# Fitting an antibody to a bacterial helix-turn-helix protein

This site posed a mixed chemical problem: hydrophobic side chains lay among arginines and aspartates, so a binder had to cover greasy surface while satisfying nearby charges. The target was a helix-turn-helix protein from Roseobacteraceae, and the binder an antibody Fv. All structures and binding outcomes here were predicted, and none was measured.

Target: MLNDLGLAIRKQRNFLKLTLADLSVKCGLSKPALSEIENGKRDIRITSLLRISSGLGVKMEELLRKDVSKGLSEDEAGDGIDLSEMM

Starting antibody: VH: EVQLVESGPALVKPTQTLTLTCSFSGFSLDDDGVAESWIRQPPGKALEWLALIVSHGDQQYITYSSSLKTRLTISKDTSKSQVVLTMTNMDPVDTATYYCARSEDGEDDEDDSFDLWGRGTLVTVSS VL: QPVLTQPPSASGTPGQRVTISCSGSSSNFGRYDISWYQQVPGTAPKLLIYGNSNRPSGVPDRFSGSKSATSASLAISGLQSEDEADYYCAASLTITTFEVVFGGGTKLTVL

The predicted pose of the binder on its target:
Amino acid sequence: MLNDLGLAIRKQRNFLKLTLADLSVKCGLSKPALSEIENGKRDIRITSLLRISSGLGVKMEELLRKDVSKGLSEDEAGDGIDLSEMM
Amino acid sequence: EVQLVESGPALVKPTQTLTLTCSFSGFSLDDDGVAESWIRQPPGKALEWLALIVSHGDQQYITYSSSLKTRLTISKDTSKSQVVLTMTNMDPVDTATYYCARSEDGEDDEDDSFDLWGRGTLVTVSS
Amino acid sequence: QPVLTQPPSASGTPGQRVTISCSGSSSNFGRYDISWYQQVPGTAPKLLIYGNSNRPSGVPDRFSGSKSATSASLAISGLQSEDEADYYCAASLTITTFEVVFGGGTKLTVL
């Protein structure tokens, strides 16, 4: 799971042509922390993942899902997204 | 002054639904990375975390204690500066002091702790 | 569910150094950030340590935290009578843990 998340972050960062330094500025996490996260070395806090997703211009649930074909659930529209269901 | 205040019934009958409100002052519920949790403590017993809600952008993210998930609902009403917890099918074992607590996003990947607590409200579940 | 284990009690005399341990039930403990809370009887908990070792403003520097791959410790140096309280560790919310977990608490008695 951490490896898959790290690869998803790196893939999105590369798609946007951002360096690690560019993402660091956008999300407020240090380059060493981002490197550990992308390499699956760190069990990231949820709030830090929210900052990364914002810096990458995607929703956090897009980074957590592995090739999910399902659309947004109706629970996401008004009641908040249950973090345990995004895995 | 930054404050959290819990409110709700002091007495609930078994099987009833408990509704607790956490009222906020002195800070914004809409700030990214500001989270509210509910934590309870049965008399003389340990703290037990129940639920968390955190805002990011226009989206709310929630999580529940896995053992109580089917009984809990947490929601935020930013127009009233309130977070609401609902717990269904109350039982005498749910007698506890219920706290609301805030956590804030810190520097780098380091801060996810409860830096502000309400005074707590005692809820007694009595048949 | 991860379980955080604390000794149920600890004691010391004024001026001494006391440590309170917190250990996890899973091999993932080294990946968790640990916070510590003080609860004086009849009051709400108060944050003492966050991010394993950081003190918030207003917490005396005689409180310190540390963490290894297998356990975390709260240390109280220069023990004072007002330190008599319950102490809880908690594990942070992460993408591998979808809930906050508290330890069972340690009752500290100042003799």

Numbering runs sequentially along each chain. Antibody residues are marked heavy-chain or light-chain, and unmarked residues are the target's. Each design was compared with its parent, the best design up to that point.

## Heavy-chain histidine 56 to phenylalanine, light-chain threonine 94 to lysine

The CDR-H2 histidine touched Leu50 and Ser54 and hydrogen-bonded to the Leu50 backbone; the CDR-L3 threonine hydrogen-bonded to Asp43. Predicted binding was judged better, and this design became the parent. The phenylalanine lost the hydrogen bond but extended its packing to Arg51, while the lysine bonded to the Asp43 backbone and reached Arg45. Either substitution could have been responsible.

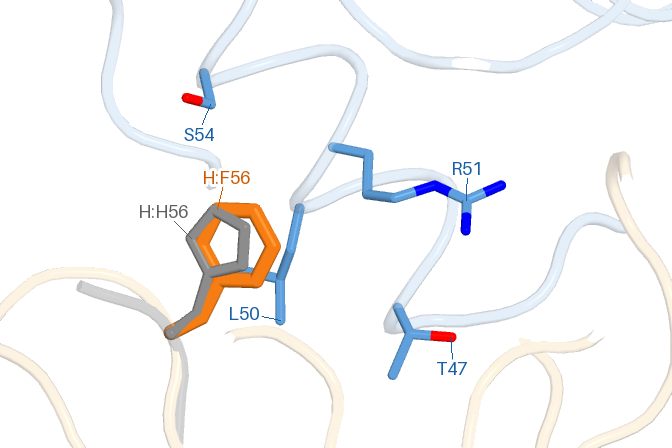
Heavy-chain histidine 56 (gray) to phenylalanine (orange), with the target's Thr47, Leu50, Arg51 and Ser54 in blue. Dashes in these pictures mark polar contacts in a single prediction; some don't hold up in repeat predictions, and the text doesn't count them.

## Heavy-chain phenylalanine 56 to valine, light-chain leucine 93 to phenylalanine

The heavy-chain ring covered Leu50, Arg51 and Ser54, and the CDR-L3 leucine rested on Ile46. Under these substitutions, the modelled interface became weaker. The new phenylalanine added Leu83, but valine reached only Leu50. Lost coverage of the helix may have mattered, though the effects were not separated.

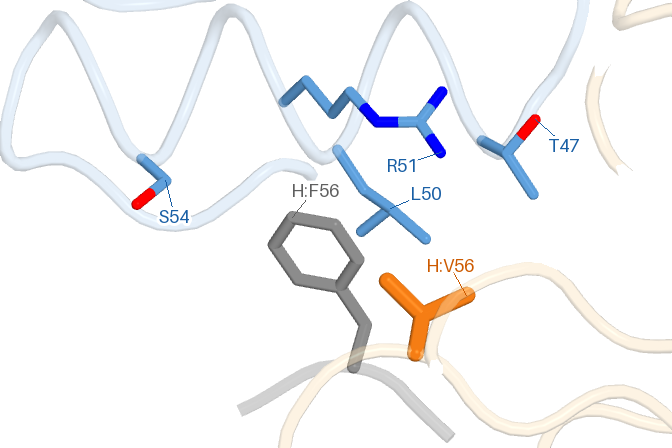
Heavy-chain phenylalanine 56 to valine, beside Thr47, Leu50, Arg51 and Ser54.

## Heavy-chain alanine 35 to glutamate

This CDR-H1 alanine had no steady target contact. Against the parent, predicted binding was equivalent, and alanine stayed. Glutamate reached Thr47 while heavy-chain Asp105 stopped packing there, perhaps an even trade.

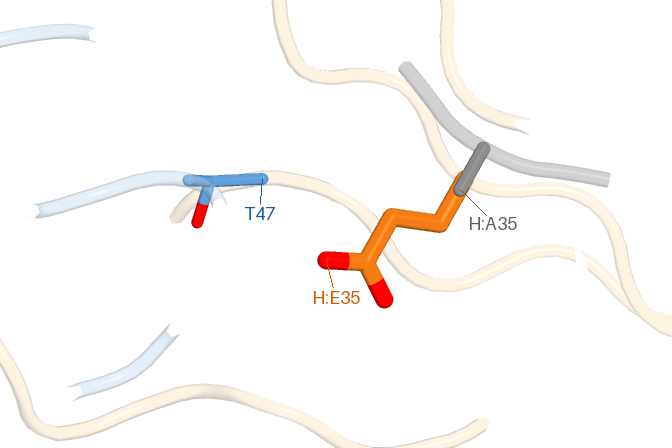
Heavy-chain alanine 35 to glutamate, near Thr47.

## Heavy-chain aspartate 105 to tryptophan

In CDR-H3, this aspartate formed salt bridges with Arg45 and Arg51 and a hydrogen bond with Thr47. Frankly, the prediction looked like a large step backward. Tryptophan merely packed on Thr47, suggesting that bulk could not replace a carboxylate between the arginines.

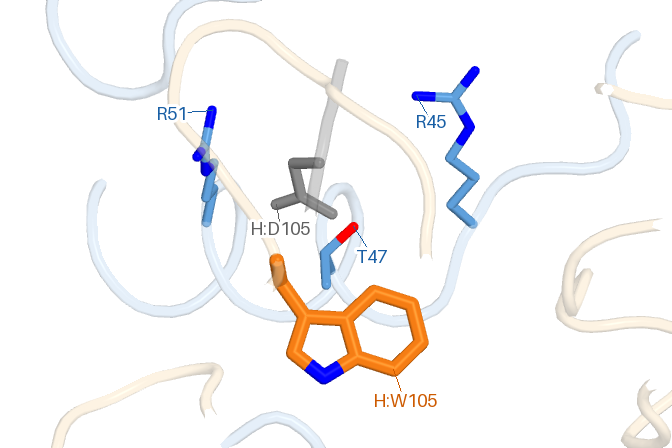
Heavy-chain aspartate 105 to tryptophan, with Arg45, Thr47 and Arg51.

## Light-chain arginine 31 to isoleucine

This CDR-L1 arginine lay against Asp43. Introducing isoleucine left predicted affinity about level, and arginine was retained. Isoleucine also touched Asp43, so the charge apparently contributed little.

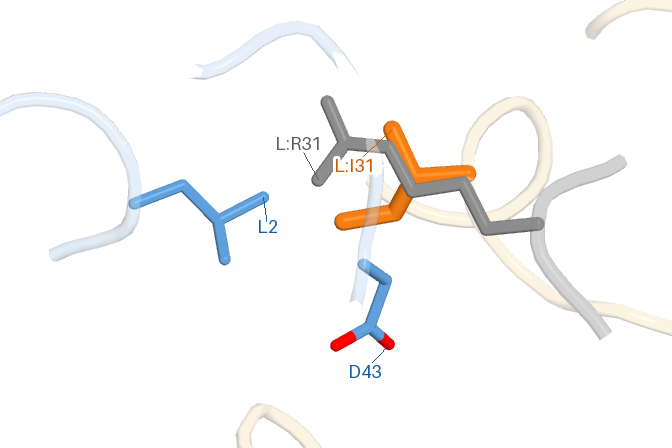
Light-chain arginine 31 to isoleucine, near Leu2 and Asp43.

## Heavy-chain aspartate 112 to tyrosine

This CDR-H3 aspartate formed a salt bridge with Arg45. The variant's computed binding came out better, making it the new parent. Tyrosine made no steady target contact, but heavy-chain Asp111 took over the salt bridge. Thinning a crowded acidic loop may have helped it settle; the contacts alone did not explain the gain.

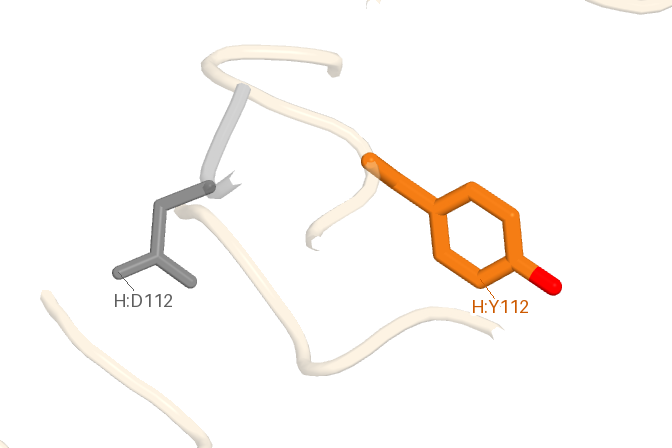
Heavy-chain aspartate 112 to tyrosine, with the old binder laid onto the new pose and no target residue close enough to draw.

## Heavy-chain aspartate 108 to valine and aspartate 111 to tryptophan

Within CDR-H3, the first aspartate hydrogen-bonded to Ser30 and, through its backbone, to Arg51; the second paired with Arg45. With both substitutions, the predicted interface became far weaker. The antibody could no longer be placed reliably. Losing polar anchors probably hurt, but neither substitution could be blamed individually.

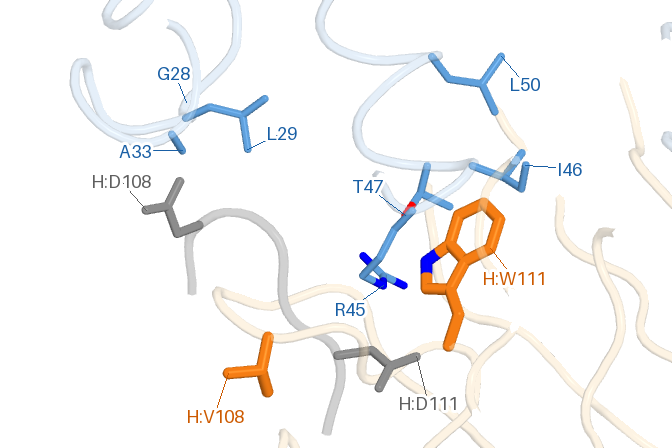
Heavy-chain aspartate 108 to valine and aspartate 111 to tryptophan, laid onto the parent's pose near Leu29, Arg45, Ile46 and Thr47.

## Light-chain phenylalanine 98 to asparagine

This CDR-L3 ring packed against Ile46, Leu83, Ser84 and Met87. Asparagine versus the parent was a predicted tie, and the parent stood. Only the Ser84 contact survived, although heavy-chain Thr63 now touched Leu83. The ring seemed dispensable.

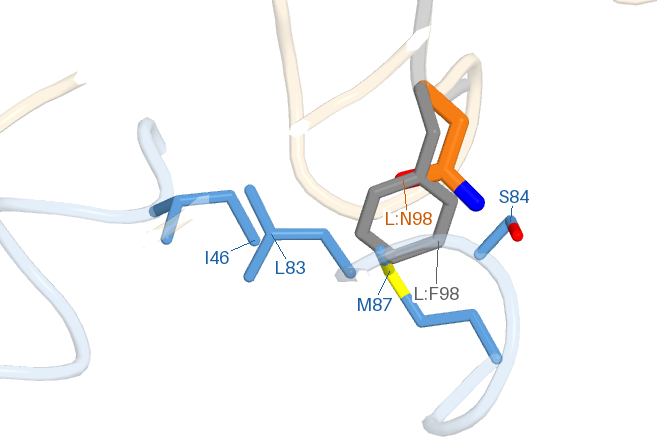
Light-chain phenylalanine 98 to asparagine, with Ile46, Leu83, Ser84 and Met87.

## Light-chain isoleucine 95 to threonine

This CDR-L3 isoleucine nestled among Ile44, Ile46, Leu49 and Leu64, its backbone bonded to Asp43 and Ile44. In the model, threonine looked like a severe setback. No dependable binding arrangement emerged, plausibly because a hydroxyl was costly to bury in such greasy surroundings.

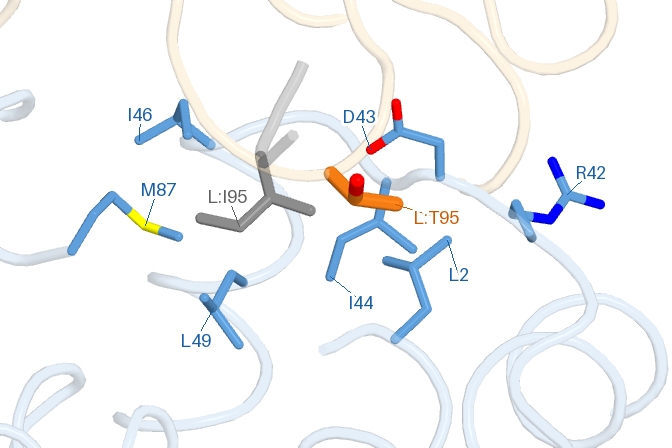
Light-chain isoleucine 95 to threonine, laid onto the parent's pose beside Ile44, Ile46 and Leu49.

## Light-chain phenylalanine 98 to leucine

The parent still had its ring against Ile46, Leu83, Ser84 and Met87. Introducing leucine raised predicted affinity, and the substitution was carried forward. Leucine touched the same residues, so contacts offered no explanation; a smaller, flexible hydrophobe perhaps fitted more comfortably.

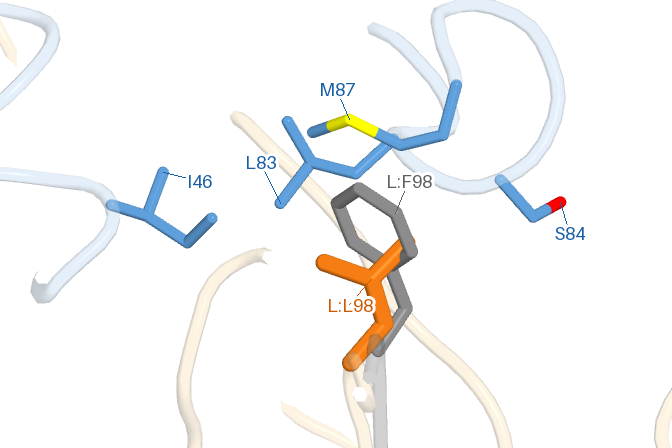
Light-chain phenylalanine 98 to leucine, with Ile46, Leu83, Ser84 and Met87.

## Light-chain isoleucine 95 to valine

The isoleucine now touched Met1, Ile44, Ile46, Leu49 and Met87. Valine's predicted binding was judged equivalent, so isoleucine remained. Valine lost the methionines but kept the other packing and the backbone bonds. Since valine and threonine are similar in shape, polarity probably explained the earlier loss.

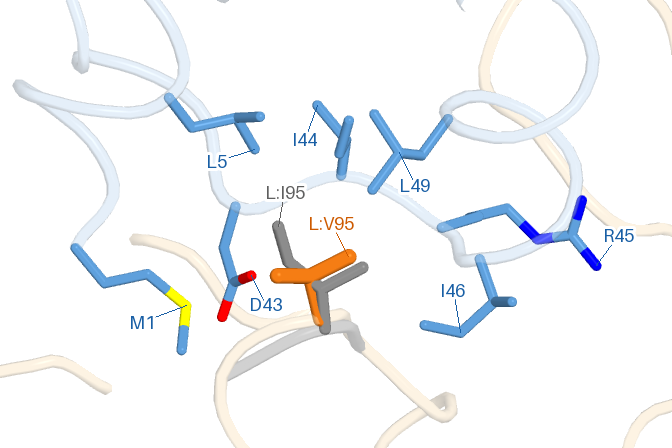
Light-chain isoleucine 95 to valine, near Met1, Ile44, Ile46 and Leu49.

## Heavy-chain aspartate 109 to glycine

This CDR-H3 aspartate paired with Arg42, packed on Ile44 and hydrogen-bonded to Ser48 and the Arg45 backbone. With glycine, the computed interface weakened. Only a backbone bond to Arg45 was left, and heavy-chain Asp108 also lost contacts, suggesting that the side chain both bound the target and braced the loop.

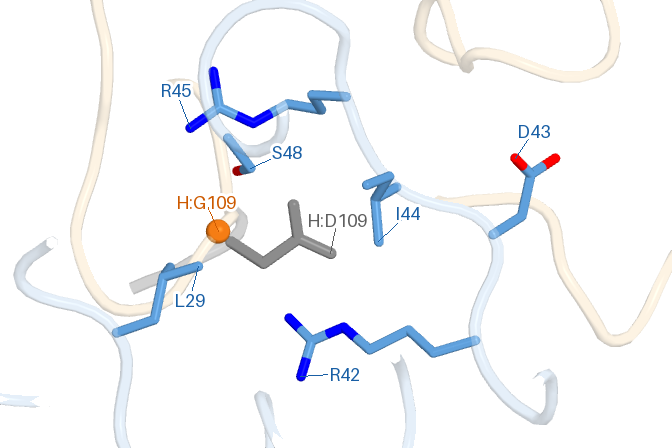
Heavy-chain aspartate 109 to glycine, with Arg42, Ile44, Arg45 and Ser48.

## Heavy-chain phenylalanine 56 to leucine

The CDR-H2 ring spanned Leu50, Arg51 and Ser54. Compared with the parent, leucine was predicted to bind more weakly. It fell short of Ser54, as valine had, so this helix face seemed to prefer a broad, flat ring.

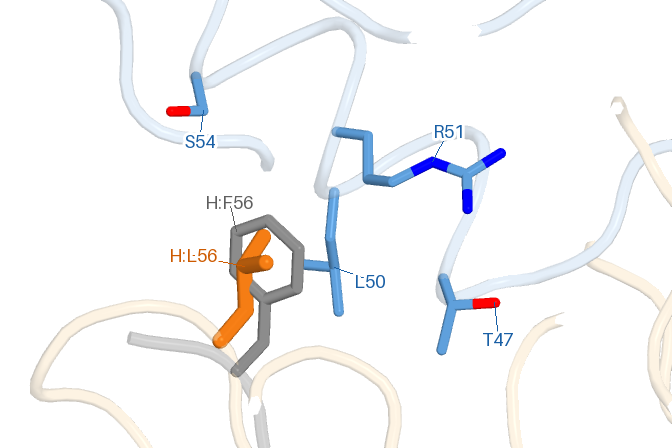
Heavy-chain phenylalanine 56 to leucine, beside Thr47, Leu50, Arg51 and Ser54.

## Light-chain leucine 98 to valine

The leucine contacted Ile46, Leu83, Ser84 and Met87. The prediction for valine looked like a wash, and leucine stayed. Valine gave up Ile46 while heavy-chain Ile62 and Thr63 gained packing nearby, consistent with a forgiving position.

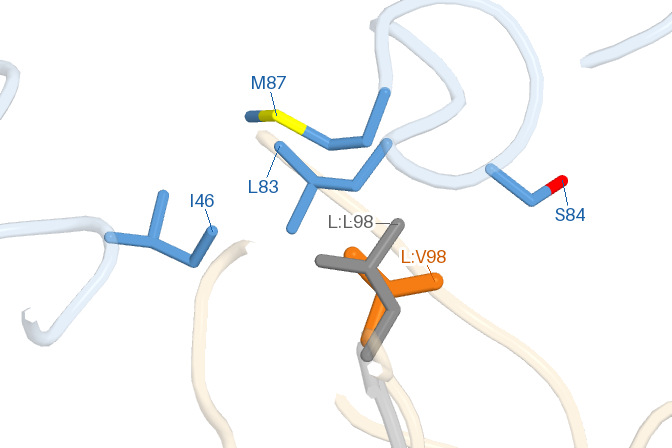
Light-chain leucine 98 to valine, with Ile46, Leu83, Ser84 and Met87.

## Heavy-chain valine 54 to threonine, light-chain leucine 93 to methionine

The CDR-H2 valine grazed Thr47, and the CDR-L3 leucine packed on Ile46. Introducing both substitutions kept predicted affinity about the same, and neither was adopted. Threonine still skimmed Thr47, and methionine only brushed Arg45 and Ile46, suggesting that both positions were peripheral.

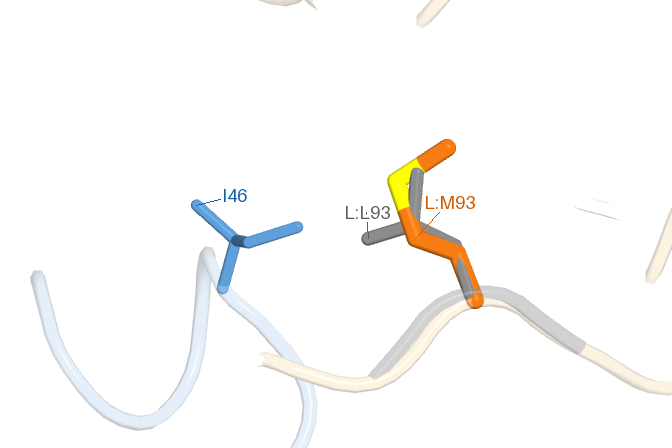
Light-chain leucine 93 to methionine, near Ile46.

## The resulting antibody

The best design carried heavy-chain Phe56 and Tyr112 with light-chain Lys94 and Leu98. It was predicted to bind far better than the starting antibody, with a confidently modelled interface.

Final antibody: VH: EVQLVESGPALVKPTQTLTLTCSFSGFSLDDDGVAESWIRQPPGKALEWLALIVSFGDQQYITYSSSLKTRLTISKDTSKSQVVLTMTNMDPVDTATYYCARSEDGEDDEDYSFDLWGRGTLVTVSS VL: QPVLTQPPSASGTPGQRVTISCSGSSSNFGRYDISWYQQVPGTAPKLLIYGNSNRPSGVPDRFSGSKSATSASLAISGLQSEDEADYYCAASLKITTLEVVFGGGTKLTVL

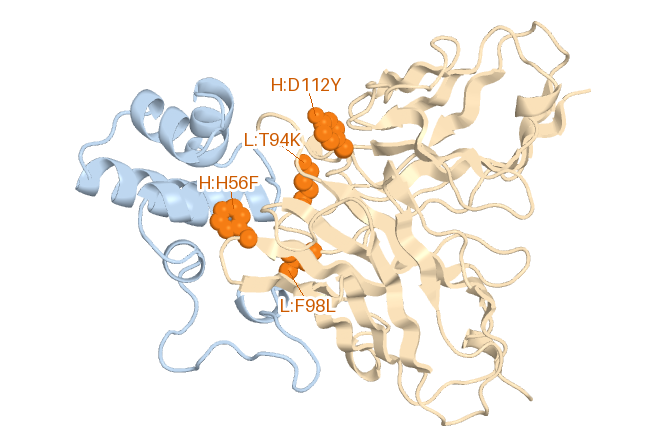
The final complex, with the target pale blue, the antibody pale orange and substituted side chains as orange spheres.

## What this target wants

The predictions favored carboxylates at heavy-chain 105 and 109, facing Arg42, Arg45 and Arg51, and supported keeping heavy-chain Asp108 and Asp111, tested only together. Heavy-chain 112 did better with tyrosine than with another acid.

Hydrophobic contacts favored phenylalanine at heavy-chain 56, isoleucine or valine at light-chain 95, and leucine or valine at the more tolerant light-chain 98. Heavy-chain Gln60 and Ile62 also paired with the backbone of the target's tail around Ile81, though neither was varied.

The predictions argued against stripping the anchoring acids from CDR-H3, replacing the ring at heavy-chain 56 with a smaller aliphatic side chain, or burying a polar group at light-chain 95.